The target was the bacterial transcription elongation factor GreA: MDSDPIYLSKQGLLKLERELKKLKTVDRPAIISEIKRAMQMGDLSENAEYHAAKETQVHLERKIAELEDKLSRARSIETSNIPSDKAYLFAKVRVKDLKNGEEIEYQLAPPDEADVDNDIISVKSPIGAALLGKELGDQVEIKVPAGIVRYEIMKISRE

The starting design was a helical minibinder of 86 residues: NKEVEKELEELFKELKKLIKEAKKKMDKGMDAKEFDKIFEKINKMMKELKEISEKSDGDLKEEIQEINQEIYGFFQQAFLRFLKRQ

The predicted pose of the binder on its target:
């Protein structure tokens, strides 16, 4: 099956590589040891610890396979010279909420690098899609579940 | 820094040609494999631009900015087409 390439920053690619390495060198040996310990307790068909460990192993192996597939498709984007004339991918965009005057700084990212808790938003999200390609001073109107949000772009920067 | 300016001019010419051809293909319908090949070429040129910018003094800032705008402008166009289709 052909899958589309996945485009990431160099740091995003390194982060996925580190995660895969941890799963393979730390988590996998740990669950193998837990399964071995549970097997030493007798009847496996009724051993709750054995069955729980096997479920964890299945989840772990699925996660490893997912990361291996992502890494096989991954391409890194050069990000050192991102212009600030528009809100490009990986740009930092400071917006002002026109209703209450609050300012928020978002960083635009590919879906695989999104981290909402740190205001790193996917360009596929409603807010990310609305900001992508906009210029300083542009106003955007975004439909969200709570209603309509209106932002003005106050600053575009890199890093 | 006449040598750096010459390298930049050659890179800009190659980039303009590549972006012009890529925009034509995108208008006619470009699949993901075609885009990936163009992405690889542009990414290589972006790395070359980074190396040139590290050698440059302040006199080349505007020229480098124009090249970066061309590159990232194309990437924005491509991402709007491919990421939203996913």
């Amino acid at each position: 099956m052909d899958s589309d390439p996945i485009y990431l920053s160099k740091q995003g690619l390194l982060k996925l590589e580190r995660e895969l390495k941890k799963l393979k060198t730390v988590d996998r040996p740990a669950i193998i040891s837990e399964i071995k310990r549970a097997m030493q307790m007798g009847d496996l068909s009724e051993n709750a610890e054995y069955h729980a460990a096997k479920e964890t192993q299945v989840h772990l192996e699925r996660k490893i396979a997912e990361l291996e597939d992502k890494l096989s498709r991954a391409r890194s984007i050069e990000t050192s010279n991102i212009p600030s004339d528009k809100a490009y991918l990986f740009a930092k965009v400071r917006v002002k909420d026109l209703k209450n005057g609050e300012e928020i700084e978002y960083q635009l990212a590919p879906p695989d690098e999104a981290d909402v808790d740190n205001d790193i938003i996917s360009v596929k999200s409603p807010i990310g899609a609305a900001l992508l390609g906009k210029e300083l001073g542009d106003q955007v109107e975004i439909k969200v579940p709570a209603g309509i949000v209106r932002y003005e772009i106050m600053k575009i920067s890199r890093e | 820094n006449k040598e750096v300016e010459k390298e930049l001019e050659e890179l800009f010419k190659e980039l303009k040609k590549l972006i012009k051809e890529a925009k034509k293909k995108m208008d006619k319908g470009m699949d993901a494999k075609e885009f990936d090949k163009i992405f690889e070429k542009i990414n290589k040129m972006m790395k070359e631009l980074k190396e040139i910018s590290e050698k440059s003094d302040g006199d080349l800032k505007e020229e480098i900015q124009e090249i970066n705008q061309e590159i990232y402008g194309f990437f924005q166009q491509a991402f709007l087409r491919f990421l939203k289709r996913q």

The site on GreA combined the strand residues Y7, R75 and S76, the loop from I77 to P83, and nearby residues including P5, Y88, L89, K124 and L132. The binder faced it with helices 2 and 3. All structures and binding outcomes here came from computation rather than experiment. Each new design was made from the best one so far, called the working design, and compared with it.

The first design carried F75R, in binder helix 3, and was disfavored by the calculation. The original phenylalanine had rested against the target's I77, whereas the arginine variant could not be placed on the target with confidence. A charged group was probably a poor substitute for a hydrophobic ring beside isoleucine.

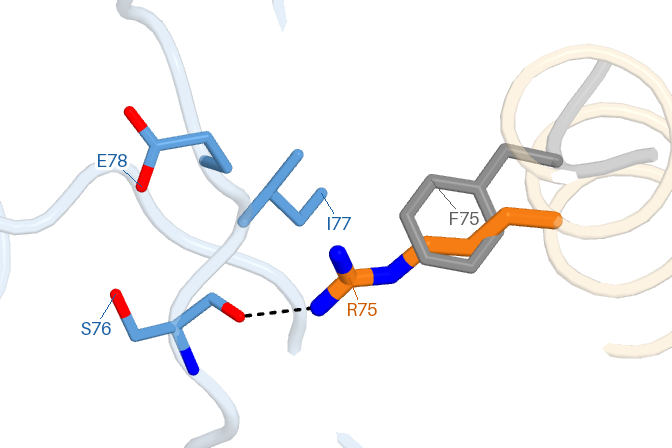
F75R near the target's S76, I77 and E78, with the old side chain in gray, the new one in orange and target residues in blue. The close-ups each come from a single predicted structure, whose polar contacts are dashed; the text goes by what most predictions agree on, which may be fewer bonds.

The calculation disfavored E40Y, in helix 2. The binder's E40 had formed a salt bridge with the target's R75, and with tyrosine there was no reliable model of the complex. The mutation both removed a negative charge and added a bulky ring, and either might have been responsible.

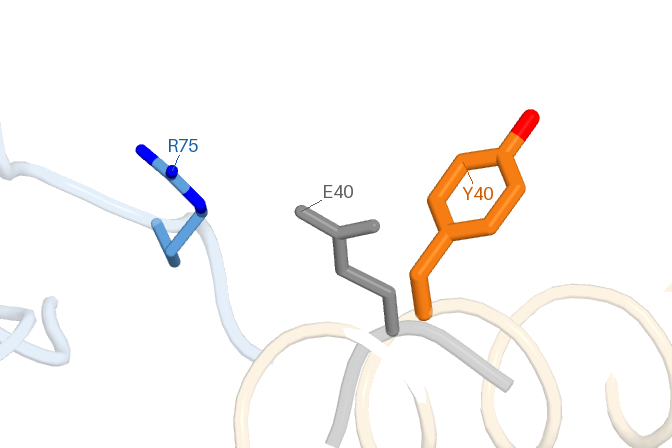
E40Y beside the target's R75.

F39K, also in helix 2, was disfavored. The binder's F39 had lain across the target's Y7, R75, S76 and I77, while the lysine variant's binding mode was uncertain. Lysine presumably could not cover that patch as a flat ring did, and it would have brought a positive charge near the target's arginine.

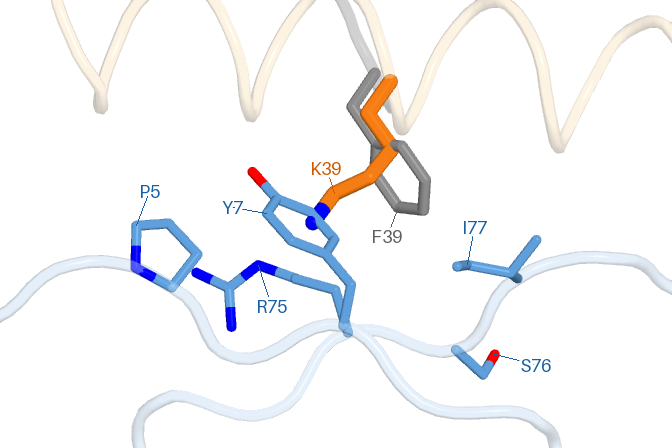
F39K laid onto the earlier design's pose, with the target's P5, Y7, R75, S76 and I77.

With E40D, the calculation showed no real preference, so glutamate stayed. Aspartate kept the charge but, being one carbon shorter, made only marginal contact with the target's R75. This suggested that a close salt bridge from this position was dispensable.

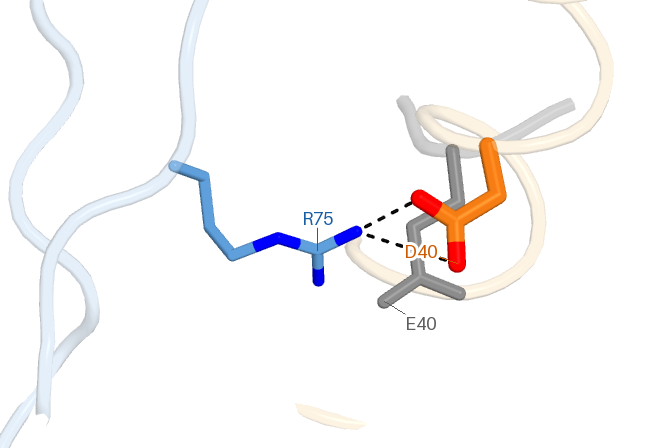
E40D and the target's R75.

E40F was disfavored by the calculation. The salt-bridging glutamate gave way to a ring, and, as with tyrosine, no dependable arrangement of the complex emerged. Together, the variants implied that position 40 tolerated an acid of either length but not a large, neutral aromatic, although they did not separate charge from size.

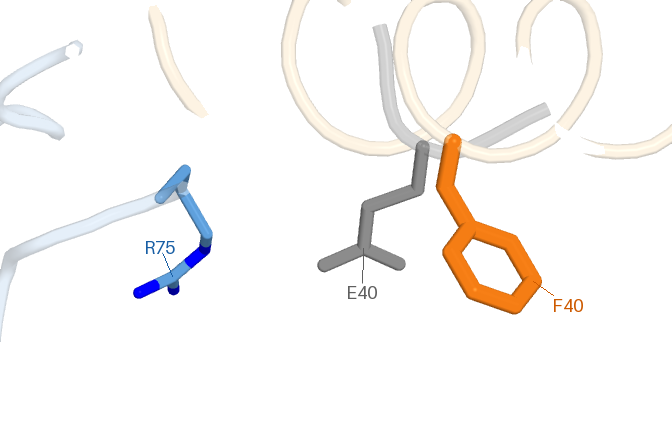
E40F next to the target's R75.

Next came N43D, in helix 2, which the calculation disfavored. The binder's N43 had made a hydrogen bond to the backbone of the target's S76; the aspartate variant's position on GreA was unresolved. Aspartate has nearly the same shape as asparagine but is charged and cannot donate a hydrogen bond, so the neutral amide probably mattered.

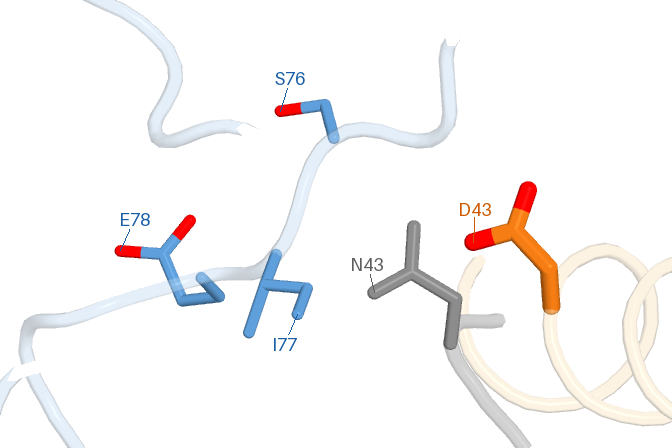
N43D near the target's S76, I77 and E78.

N43H was disfavored as well, and it too gave no trustworthy complex. Histidine can donate a hydrogen bond, but its ring may have been the wrong size and shape to reproduce asparagine's link to the target's S76 backbone.

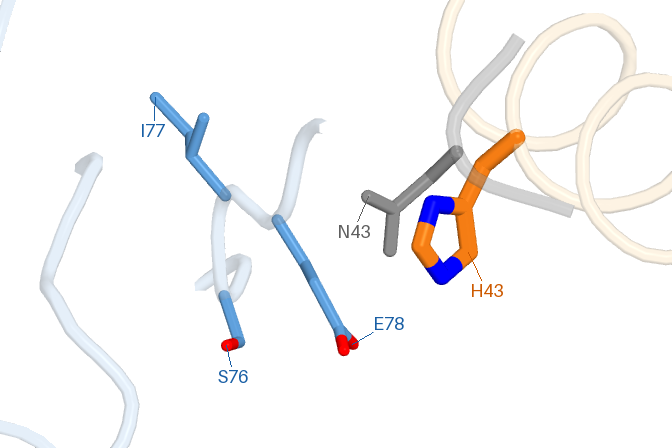
N43H alongside the target's S76, I77 and E78.

F79L, in helix 3, was strongly favored by the calculation and became the working design. Phenylalanine had touched the target's Y7, I77 and L89, while leucine retained only Y7. The gains appeared elsewhere: the binder's Q76 formed a hydrogen bond to the target's L89 backbone, its L80 reached the target's V123, and its Q86 made a hydrogen bond to the target's D4. Meanwhile, the binder's F39 lost contact with the target's S76. The smaller side chain may have let helix 3 settle more closely, helping its neighbors at the expense of its own contacts. All subsequent designs kept L79.

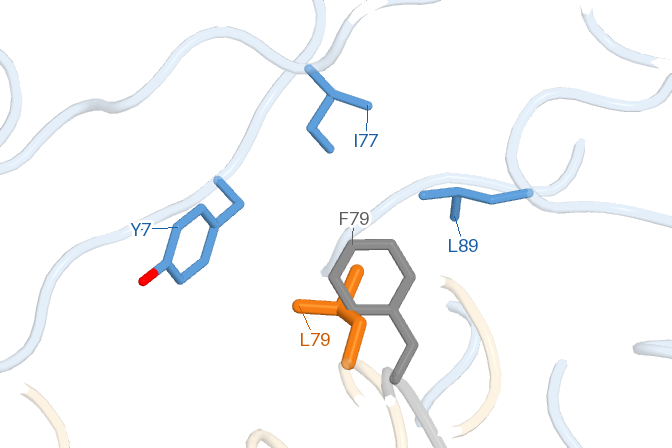
F79L with the target's Y7, I77 and L89.

The calculation disfavored N43Q. In the working design, the binder's N43 made hydrogen bonds to the backbone of the target's S76 and E78 and nestled against I77 and E78. Glutamine preserved only the bond to E78, and the binder's D36 also lost touch with the target's P5. Taken with aspartate and histidine, this suggested that the position needed both an amide and asparagine's short reach.

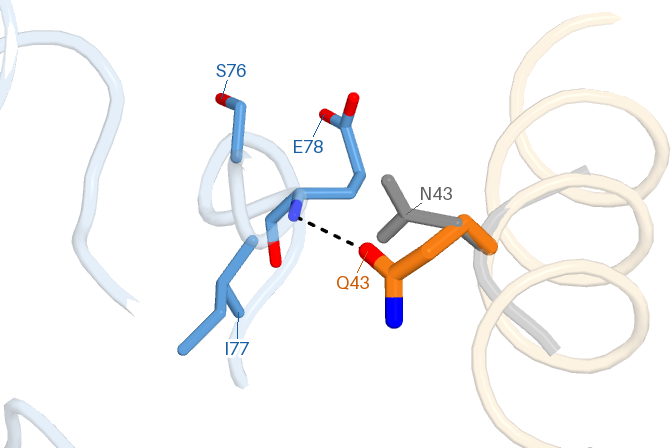
N43Q beside the target's S76, I77 and E78.

Shortening a helix 3 side chain with L80V was disfavored. Leucine had spanned the target's V123 and L132, but valine reached only L132. The loss of hydrophobic contact was a plausible cause, as was valine's poorer fit to a helical backbone.

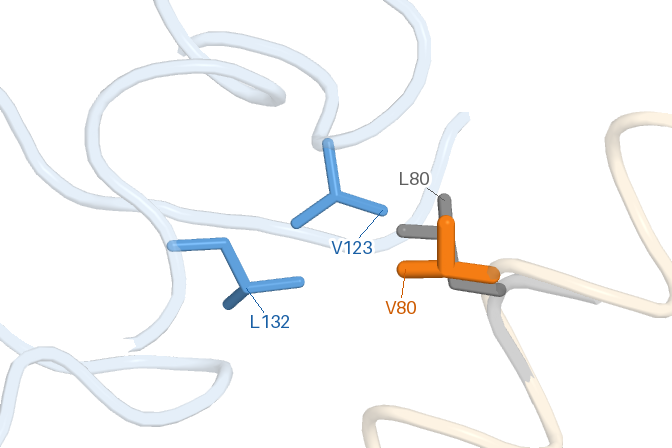
L80V with the target's V123 and L132.

L83F, near the end of helix 3, was disfavored by the calculation. Leucine had leaned on the target's P111 and K124. Phenylalanine kept these contacts, added the target's P110 and V123, and made a hydrogen bond to K124 through its own backbone. The contacts did not explain the result: a more extensive interface was not necessarily a better one.

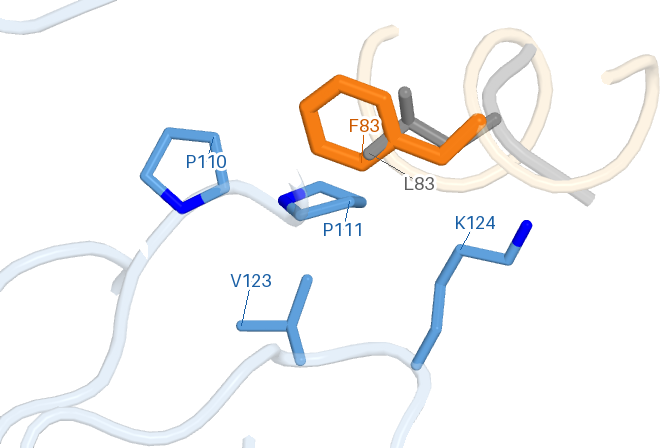
L83F among the target's P110, P111, V123 and K124.

For F39H, the calculation favored the working design over the variant. Phenylalanine had covered the target's Y7, R75 and I77. Histidine held on to Y7 and gained a hydrogen bond to the target's S76 backbone, but lost R75 and I77. Since lysine had also been disfavored, this patch seemed to call for a broad nonpolar surface, which a new polar bond did not replace.

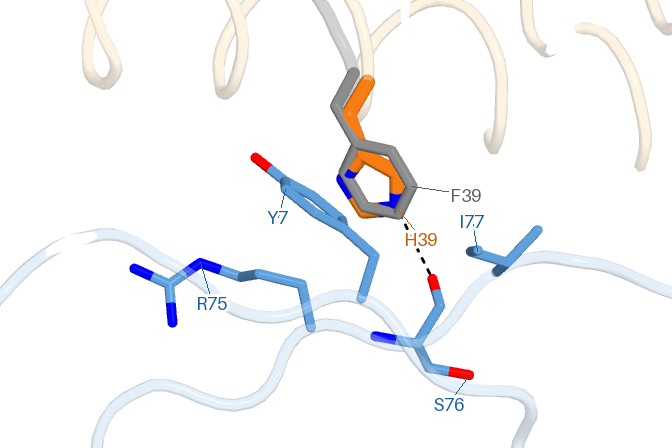
F39H against the target's Y7, R75, S76 and I77.

Q76M, in helix 3, was strongly disfavored. Glutamine had contacted the target's Y88 and L132 while hydrogen-bonding to the L89 backbone. Methionine lay against the target's P83 and Y88 instead, without that bond. Elsewhere, the binder's L79 gained contact with the target's L89, and its Q86 lost the bond to the target's D4. The glutamine amide probably anchored the helix by satisfying a backbone polar group among otherwise hydrophobic neighbors.

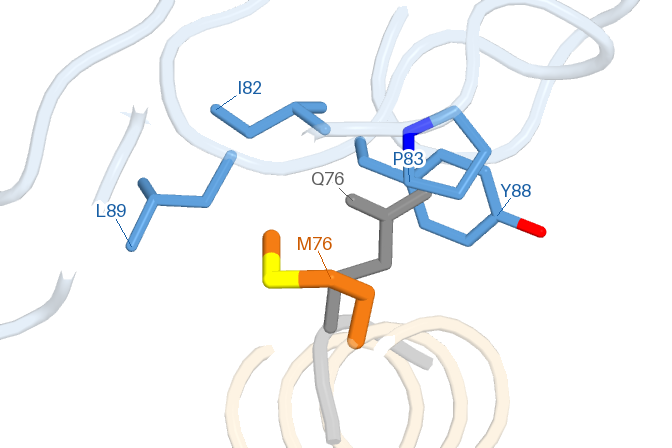
Q76M, with the old binder laid onto the new pose, near the target's I82, P83, Y88 and L89.

The calculation strongly disfavored A32L, in helix 2. In the working design, alanine sat against the target's D4, whereas the leucine variant had no convincing placement. There may have been too little room for a branched side chain so close to the target's N-terminal segment.

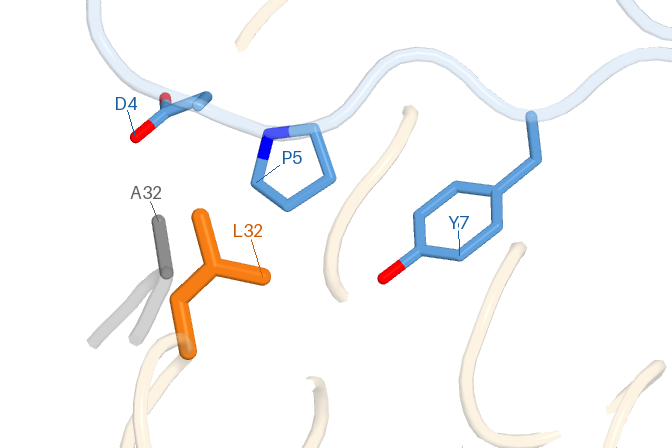
A32L near the target's D4, P5 and Y7.

Y72W, in helix 3, was favored by the calculation and became the working design. Tyrosine had made a hydrogen bond to the target's E78 backbone and touched N81, I82, P83 and Y88. Tryptophan gave up the bond and the N81 contact but kept I82, P83 and Y88. Its larger ring may have covered this hydrophobic cluster better, though the contacts alone did not establish why it was preferred.

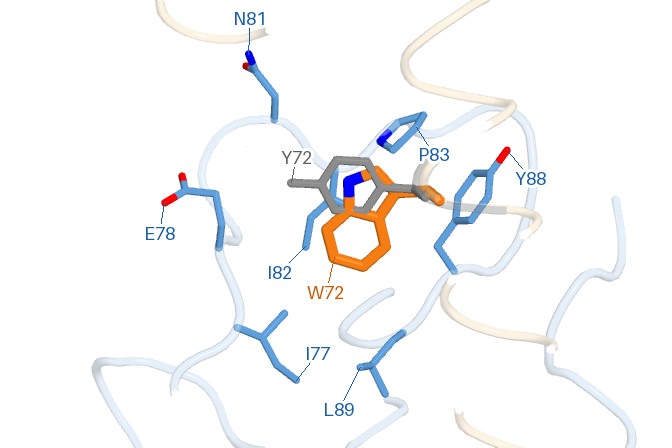
Y72W with the target's E78, N81, I82, P83 and Y88.

The best design overall combined F79L and Y72W. It was strongly favored over the starting design, and its interface was predicted with confidence.

Its sequence was: NKEVEKELEELFKELKKLIKEAKKKMDKGMDAKEFDKIFEKINKMMKELKEISEKSDGDLKEEIQEINQEIWGFFQQALLRFLKRQ

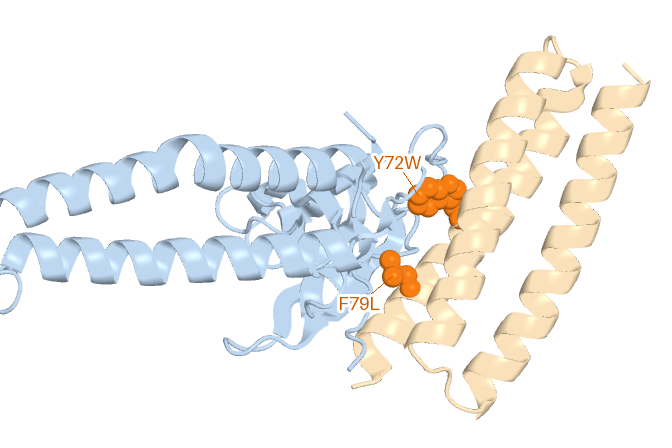
The final complex, with GreA in pale blue, the binder in pale orange and the side chains at mutated positions 72 and 79 as orange spheres.

For this site on GreA, the predictions favored hydrophobic side chains matched in size to each patch. On the binder, these were F39 across the target's Y7, R75 and I77; F75 against the target's I77; and W72 on the target's I82, P83 and Y88. Leucine was preferred to phenylalanine at binder position 79, facing the target's Y7, and at position 83, facing P111 and K124. It was also preferred to valine at position 80, beside the target's L132.

The predictions also favored neutral amides that bonded to the target's backbone: the binder's N43 to S76 and E78, and its Q76 to L89. Binder position 32 did better with a small alanine, and position 40 accepted either acid. The changes to avoid, according to the calculation, were charged or polar replacements for the binder's F39, a positive charge in place of its F75, the loss or lengthening of N43's amide, the loss of Q76's amide, and added bulk at positions 32, 40 and 83.